Researcher: The binder covers a target surface made of a short helix, the loop after it and neighbouring strands. The target is a Type VI lipoprotein IgE-like C-terminal domain-containing protein from Sorangium.

Target sequence: MKRPALRAVLGVSLGVAVVGCGSAQRQIQLTIRPSTDMNESRSCYVLARAIDDKAFATESYDDVAAKAMAPDESVLSSIAVLPGVEQKVTLPVPEKGRIAVYALYRQPADDSWRLLLLATPPEKMELRLMRARMCWASEDRSRGAAGACGTGGEGRR

Starting minibinder: MKLLKELTLNDPKSGNKVKVKFYEEDGKKVAFKIFILANGKKIISSPIKEEYYKGTKEQYEDHKEIVSKKYPDLKKVYDEIIKALDEFFS

The two are predicted to dock like this:
């Protein structure tokens, strides 16, 4: 009685979840590869959000940093990244808006602390976090696109 | 994993809750920070492992002034989280 009922409940729940709305939702894998001098050799908060182009264009660093500490519904993932320590994260591709990724450097060198991904992003991509800059790379030959890691020198760190 | 301790903190301004769950598996300690938004949505942080928890503390220090301007109660919440992390991992 007790255990057969539990197994029956699990079977029904699994079946429903598999055929639920959006069960084929696309996901991507981000490999986060920080250099040993990333963020002045201190940890760096990396935030992934589902937002639209207007929010990405208008929000300040302070607005985004507040979302890392007090997230809202837009936050997909939040990660403390350590210098020299690789991490992998899986993100759902939103049905509306785009994935934005932010590296909250203490002193960002330029606007590369944030990236707005394409609406259909690569299934696998790498984020390289350098001292004060972030760039991305992918095997889908998105090289040369905005925010992409430039030429080989950055990949050796 | 075996749950050893759970901390629940409230942010009155946003209505959000922050839970920190502390686990042990095979002699290794790990913690998870879970934000529970007012609408019930849960946002789970990356694992806070014994070798990495100091990075979480550094991040809070780097952003605490920004957070205090917008969410004055959250500084106290994060101070309590840091204290609990230190007690658990030390």
């Amino acid at each position: 009685m007790k255990r057969p009922a539990l197994r029956a409940v699990l079977g029904v729940s699994l079946g429903v979840a598999v055929v639920g709305c959006g069960s084929a939702q696309r996901q991507i894998q981000l490999t986060i590869r920080p250099s040993t001098d990333m963020n002045e050799s201190r940890s760096c908060y990396v935030l992934a959000r589902a937002i639209d182009d207007k929010a990405f264009a208008t929000e300040s660093y302070d607005d985004v940093a507040a979302k890392a500490m007090a997230p809202d519904e837009s936050v997909l993932s939040s990660i403390a990244v350590l210098p020299g320590v690789e991490q992998k994260v899986t993100l759902p591709v939103p049905e509306k808006g785009r994935i934005a990724v932010y590296a909250l450097y203490r002193q960002p060198a330029d606007d590369s602390w944030r990236l707005l991904l394409l609406a259909t992003p690569p299934e696998k991509m790498e984020l390289r976090l350098m001292r004060a800059r972030m760039c991305w790379a992918s095997e889908d030959r998105s090289r040369g696109a905005a925010g992409a890691c430039g030429t080989g020198g950055e990949g050796r760190r | 994993m075996k749950l050893l301790k759970e901390l629940t903190l409230n942010d009155p301004k946003s209505g959000n809750k922050v839970k920190v769950k502390f686990y042990e598996e095979d002699g290794k300690k790990v913690a998870f920070k879970i934000f529970i938004l007012a609408n019930g949505k849960k946002i789970i942080s990356s694992p806070i492992k014994e070798e990495y928890y100091k990075g979480t503390k550094e991040q809070y220090e780097d952003h605490k002034e920004i957070v205090s301007k917008k969410y004055p109660d959250l500084k106290k919440v994060y101070d309590e989280i840091i204290k609990a992390l230190d007690e658990f991992f030390s």

Modeller: All the structures and binding changes here are computed, not observed.

Researcher: Would K70->L, in the binder's first helix, be a step backward?

Modeller: Yes, predicted binding worsens. K70 forms a salt bridge with target D63, whereas leucine only rests against D62, and the binder shifts. This acidic patch seems to suit a positive charge.

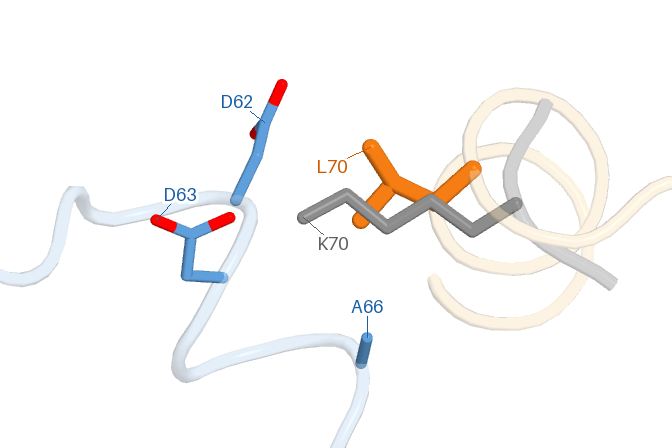
K70->L near target D62, D63 and A66, with the old side chain gray, the new one orange and target residues blue. The close-ups each come from a single predicted structure, whose polar contacts are dashed; only those that persist from model to model count as bonds in the text.

Researcher: Is my colleague right that Y60->R, in the same helix, binds more poorly than the starting design?

Modeller: Yes, according to the prediction. Tyrosine packs on target M69, while arginine lies against Y45. The binder moves and loses its D62 salt bridge to target R42. A charge may be unwelcome between these largely nonpolar residues.

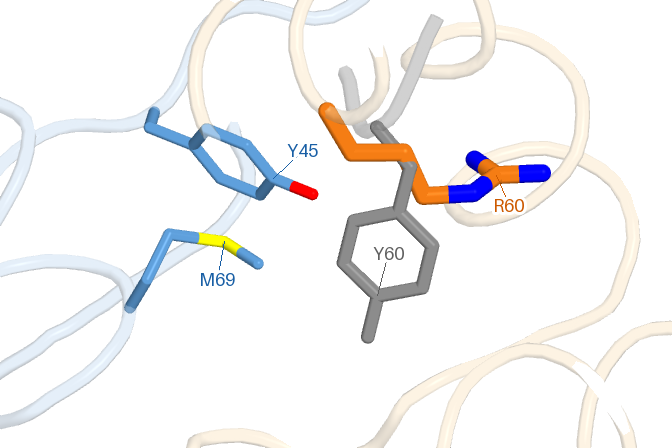
Y60->R with target Y45 and M69.

Researcher: What happens with S45->F, in a binder loop?

Modeller: Predicted binding is roughly unchanged, so serine stays. It only grazes target S78, while phenylalanine packs on both S78 and P71. The added contact brings no clear benefit.

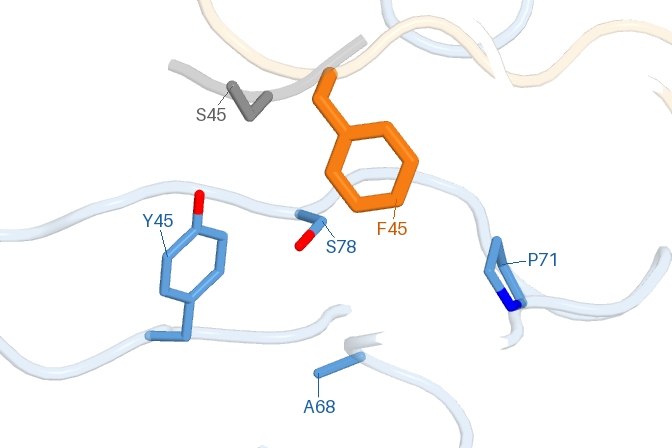
S45->F with target Y45, A68, P71 and S78.

Researcher: Would V67->F, in the first helix, be preferred?

Modeller: No, the starting design is predicted to bind better. Both side chains touch target M69, so the contacts don't explain it. The ring may be too bulky.

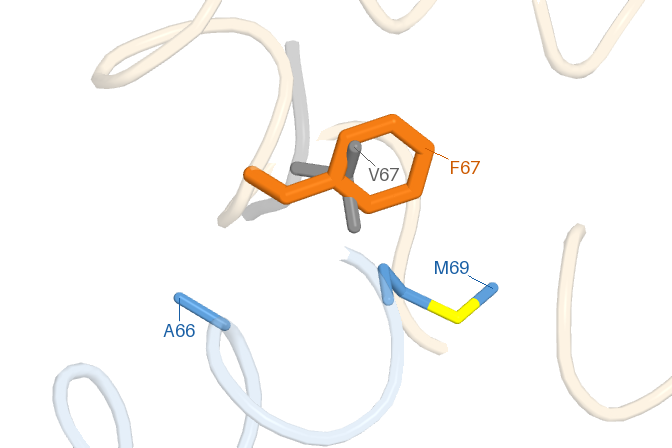
V67->F with target A66 and M69.

Researcher: How would you tag L74->Y, in the second helix: better, worse or tie?

Modeller: Worse, by a large predicted margin. Leucine sits against target A70, and with tyrosine the binder has no reliable placement. There may be too little room for a ring.

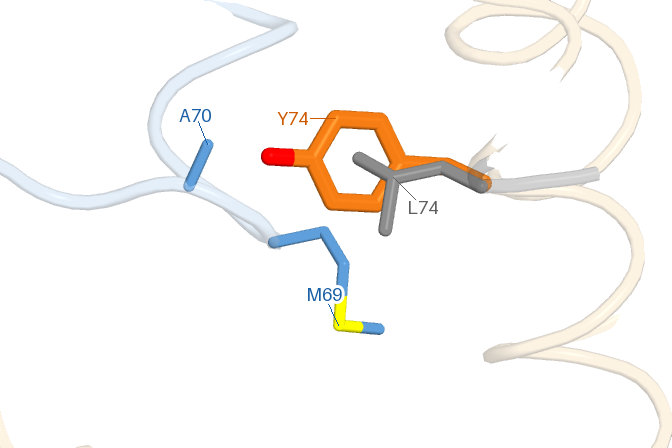
L74->Y with target M69 and A70.

Researcher: Would Y60->L set the binder back?

Modeller: No, it is a predicted step forward, and becomes the best design so far. Leucine trades target M69 for Y45. As the binder resettles, its F35 reaches target M69, its L37 reaches P71, and its K41 hydrogen-bonds to the V75 backbone, though two hydrogen bonds to S43 go. Arginine also touches Y45, so leucine's compact, nonpolar shape probably matters more than that contact.

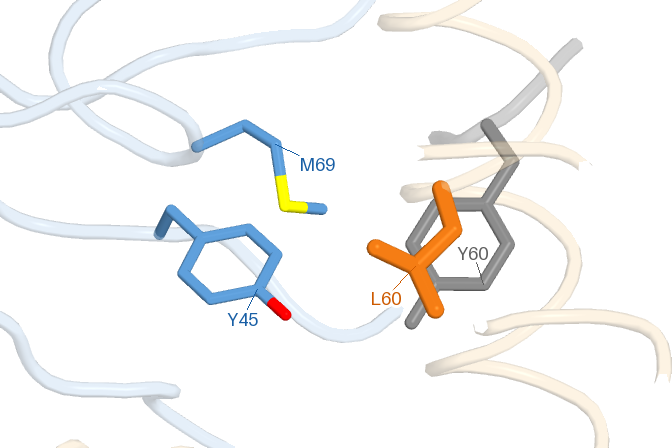
Y60->L with target Y45 and M69.

Researcher: My colleague expects I43->L, in the fourth strand, to bind more poorly than that new best. Do you agree?

Modeller: No, computed binding is comparable, and isoleucine stays. Both isomers pack on target P71 and V75, a hydrophobic spot that apparently accepts either shape.

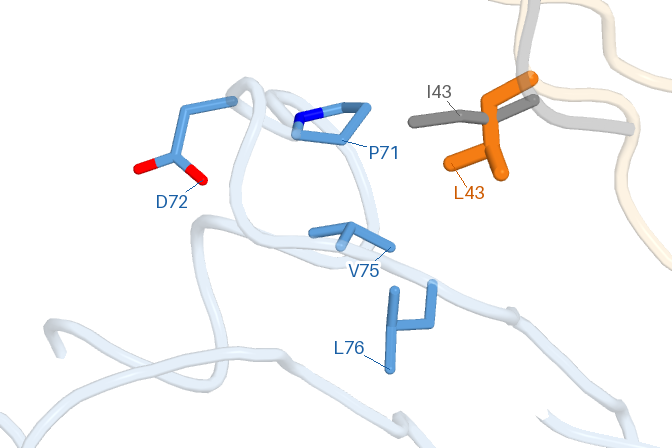
I43->L with target P71, D72, V75 and L76.

Researcher: What if we go with L60->W?

Modeller: Predicted binding gets much weaker. Tryptophan keeps leucine's contact with target Y45, hydrogen-bonds to it and reaches M69. But the binder loses hydrogen bonds from N16 to the target's P71 backbone and from K33 to Y45, along with L37's packing on P71. The large ring probably disturbs the surrounding fit.

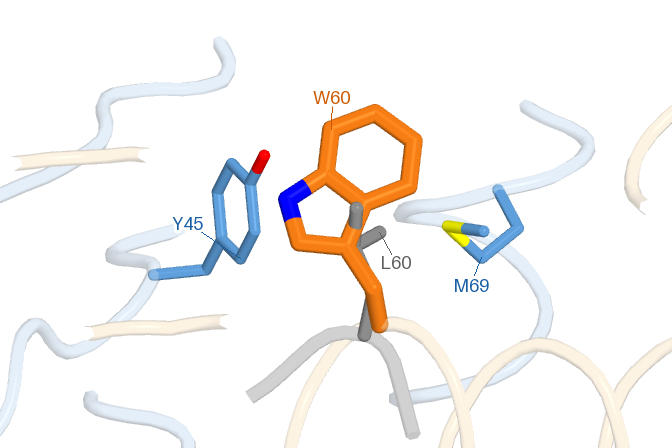
L60->W with target Y45 and M69.

Researcher: Would L37->F, in the third strand, engage the target better?

Modeller: No, the best design so far is predicted to bind far better. Either residue covers target P71, D72 and E73, but with phenylalanine, binder I43 leaves P71 and binder V77 leaves M69. The extra bulk seems to displace other contacts.

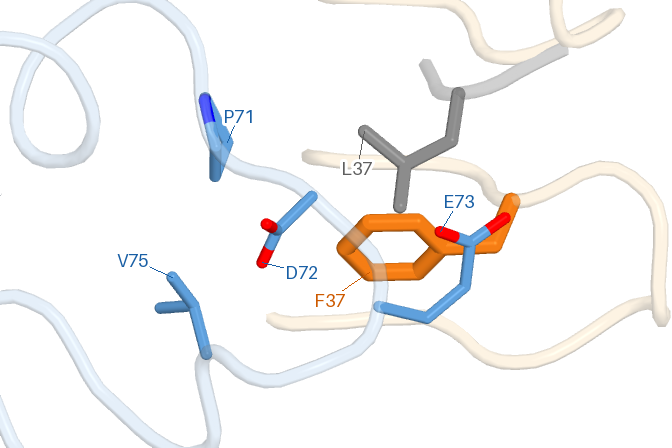
L37->F with target P71, D72, E73 and V75.

Researcher: Better, worse or tie for Y71->M, in the loop between the binder's helices?

Modeller: Worse, as modelled. In the best design so far, tyrosine hydrogen-bonds to target D63 and packs on A66. Methionine loses that bond and only brushes A66.

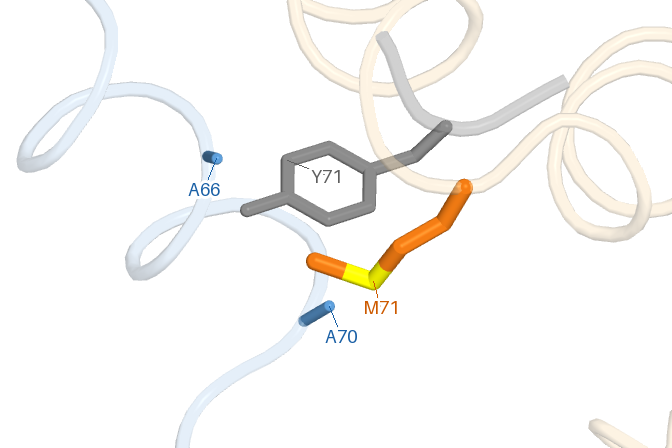
Y71->M with target A66 and A70, the old binder overlaid on the new pose.

Researcher: Is F35->W, in the third strand, a step backward?

Modeller: Yes, predicted binding worsens sharply. Phenylalanine packs on target M69 and P71. Tryptophan keeps P71 and swaps the M69 packing for a hydrogen bond to its backbone. The same binder N16, K33 and L37 contacts vanish as with L60->W, again suggesting crowding.

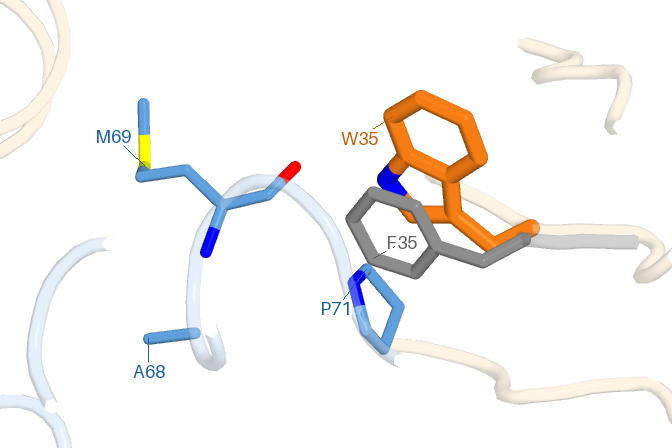
F35->W with target A68, M69 and P71.

Researcher: My colleague thinks E58->D, in the first helix, weakens binding. Is that so?

Modeller: No, the predictions are comparable, and glutamate stays. It packs against target R42 and forms a salt bridge with it, while the shorter aspartate makes no lasting contact. That bridge appears dispensable.

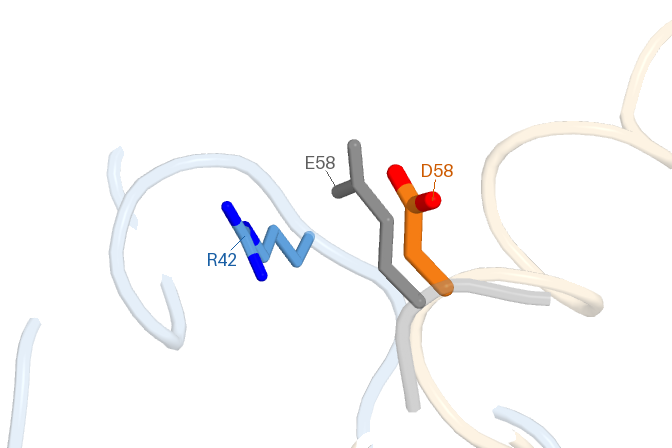
E58->D with target R42.

Researcher: What does Y52->N do, in the loop before that helix?

Modeller: Little to predicted binding, so tyrosine remains. Both residues touch target L82, and although binder D62 loses contact with target R106, the ring seems unnecessary here.

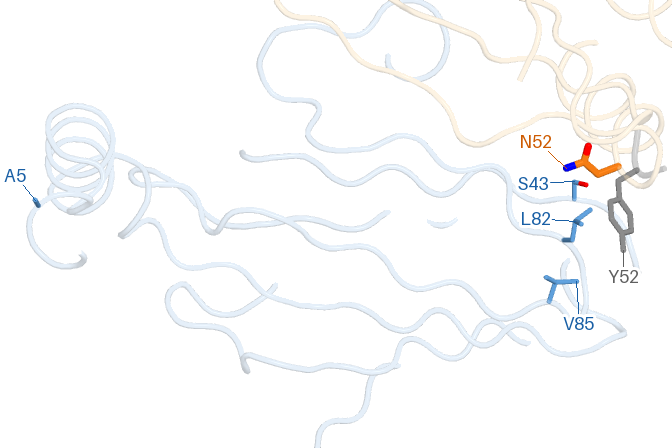
Y52->N with target A5, S43, L82 and V85.

Researcher: Would the L37->G substitution be preferred?

Modeller: No, leucine is predicted to be far better. Glycine has no side chain to cover target P71, D72 and E73, and no trustworthy binding arrangement emerges. It may also loosen the strand. Together with the phenylalanine result, this suggests a narrow size requirement.

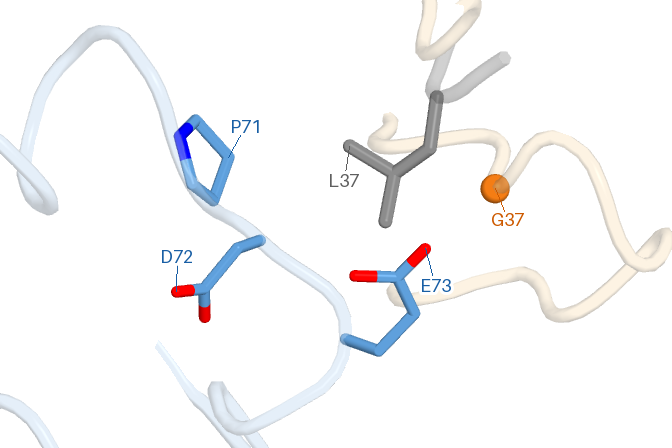
L37->G with target P71, D72 and E73.

Researcher: Which tag fits Y71->Q: better, worse or tie?

Modeller: Worse, and by a lot in the prediction. Glutamine is polar, yet fails to keep the hydrogen bond to target D63 and hardly reaches A66. Binder K70 also loses its salt bridge to D63. As with methionine, a flexible chain seems a poor replacement for a rigid ring that positions a hydroxyl.

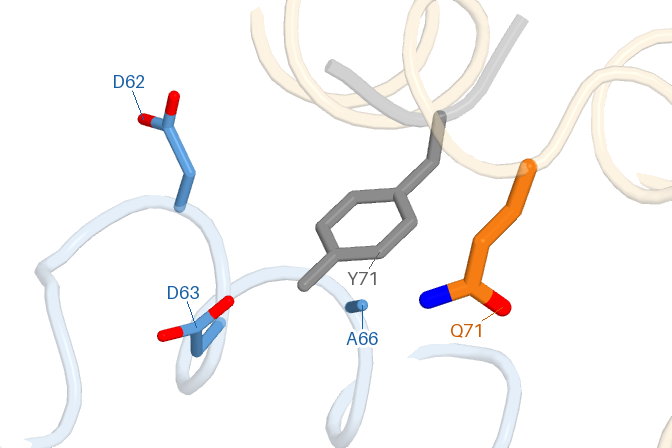
Y71->Q with target D62, D63 and A66.

Researcher: Would Q59->L, in the first helix, be a step backward?

Modeller: No, a predicted step forward, and it is kept. Glutamine touches target C44 and Y45, and leucine adds S43 and A80, plausibly suiting this largely nonpolar patch better. Binder K33 gains packing on target M69 and binder Y52 on V85, while L60 leaves Y45 and K41 loses its bond to the V75 backbone.

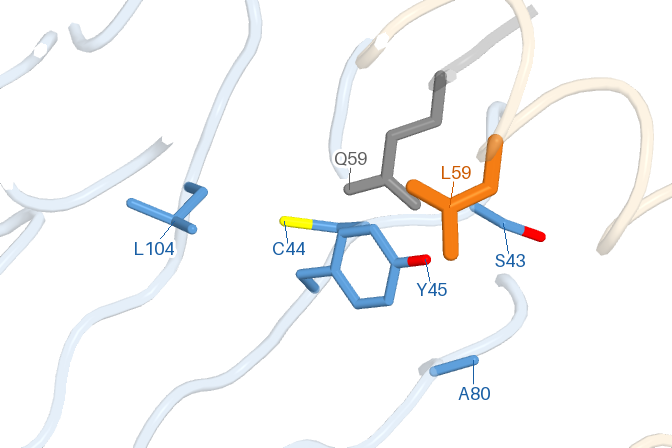
Q59->L with target S43, C44, Y45, A80 and L104.

Researcher: Which design is best overall?

Modeller: The one carrying Q59->L/Y60->L, predicted to bind far better than the start, with a confidently modelled interface.

Final sequence: MKLLKELTLNDPKSGNKVKVKFYEEDGKKVAFKIFILANGKKIISSPIKEEYYKGTKELLEDHKEIVSKKYPDLKKVYDEIIKALDEFFS

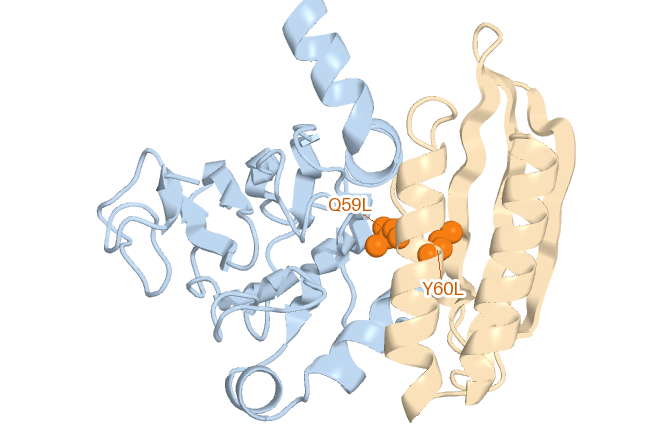
The final complex, with the target pale blue, the binder pale orange and the changed side chains as orange spheres.

Researcher: So what does this target want from a binder?

Modeller: The predictions favor closely fitted hydrophobic side chains. Binder F35, L37 and isoleucine or leucine at 43 cover the target's stretch from M69 to V75, with V67 and L74 against A65, A66 and A70. Leucine at 59 fills the patch around target C44, Y45 and A80. Leucine is also favored at 60, perhaps for how it lets the binder settle, since it has no direct target contact in the final design. Target D63 is best served by the charge of binder K70 and the hydroxyl of Y71.

Binder positions 45, 52 and 58 tolerate the substitutions tried. The predictions argue against larger aromatics at 35, 37, 60, 67 and 74, glycine at 37, arginine at 60, and giving up either partner of target D63.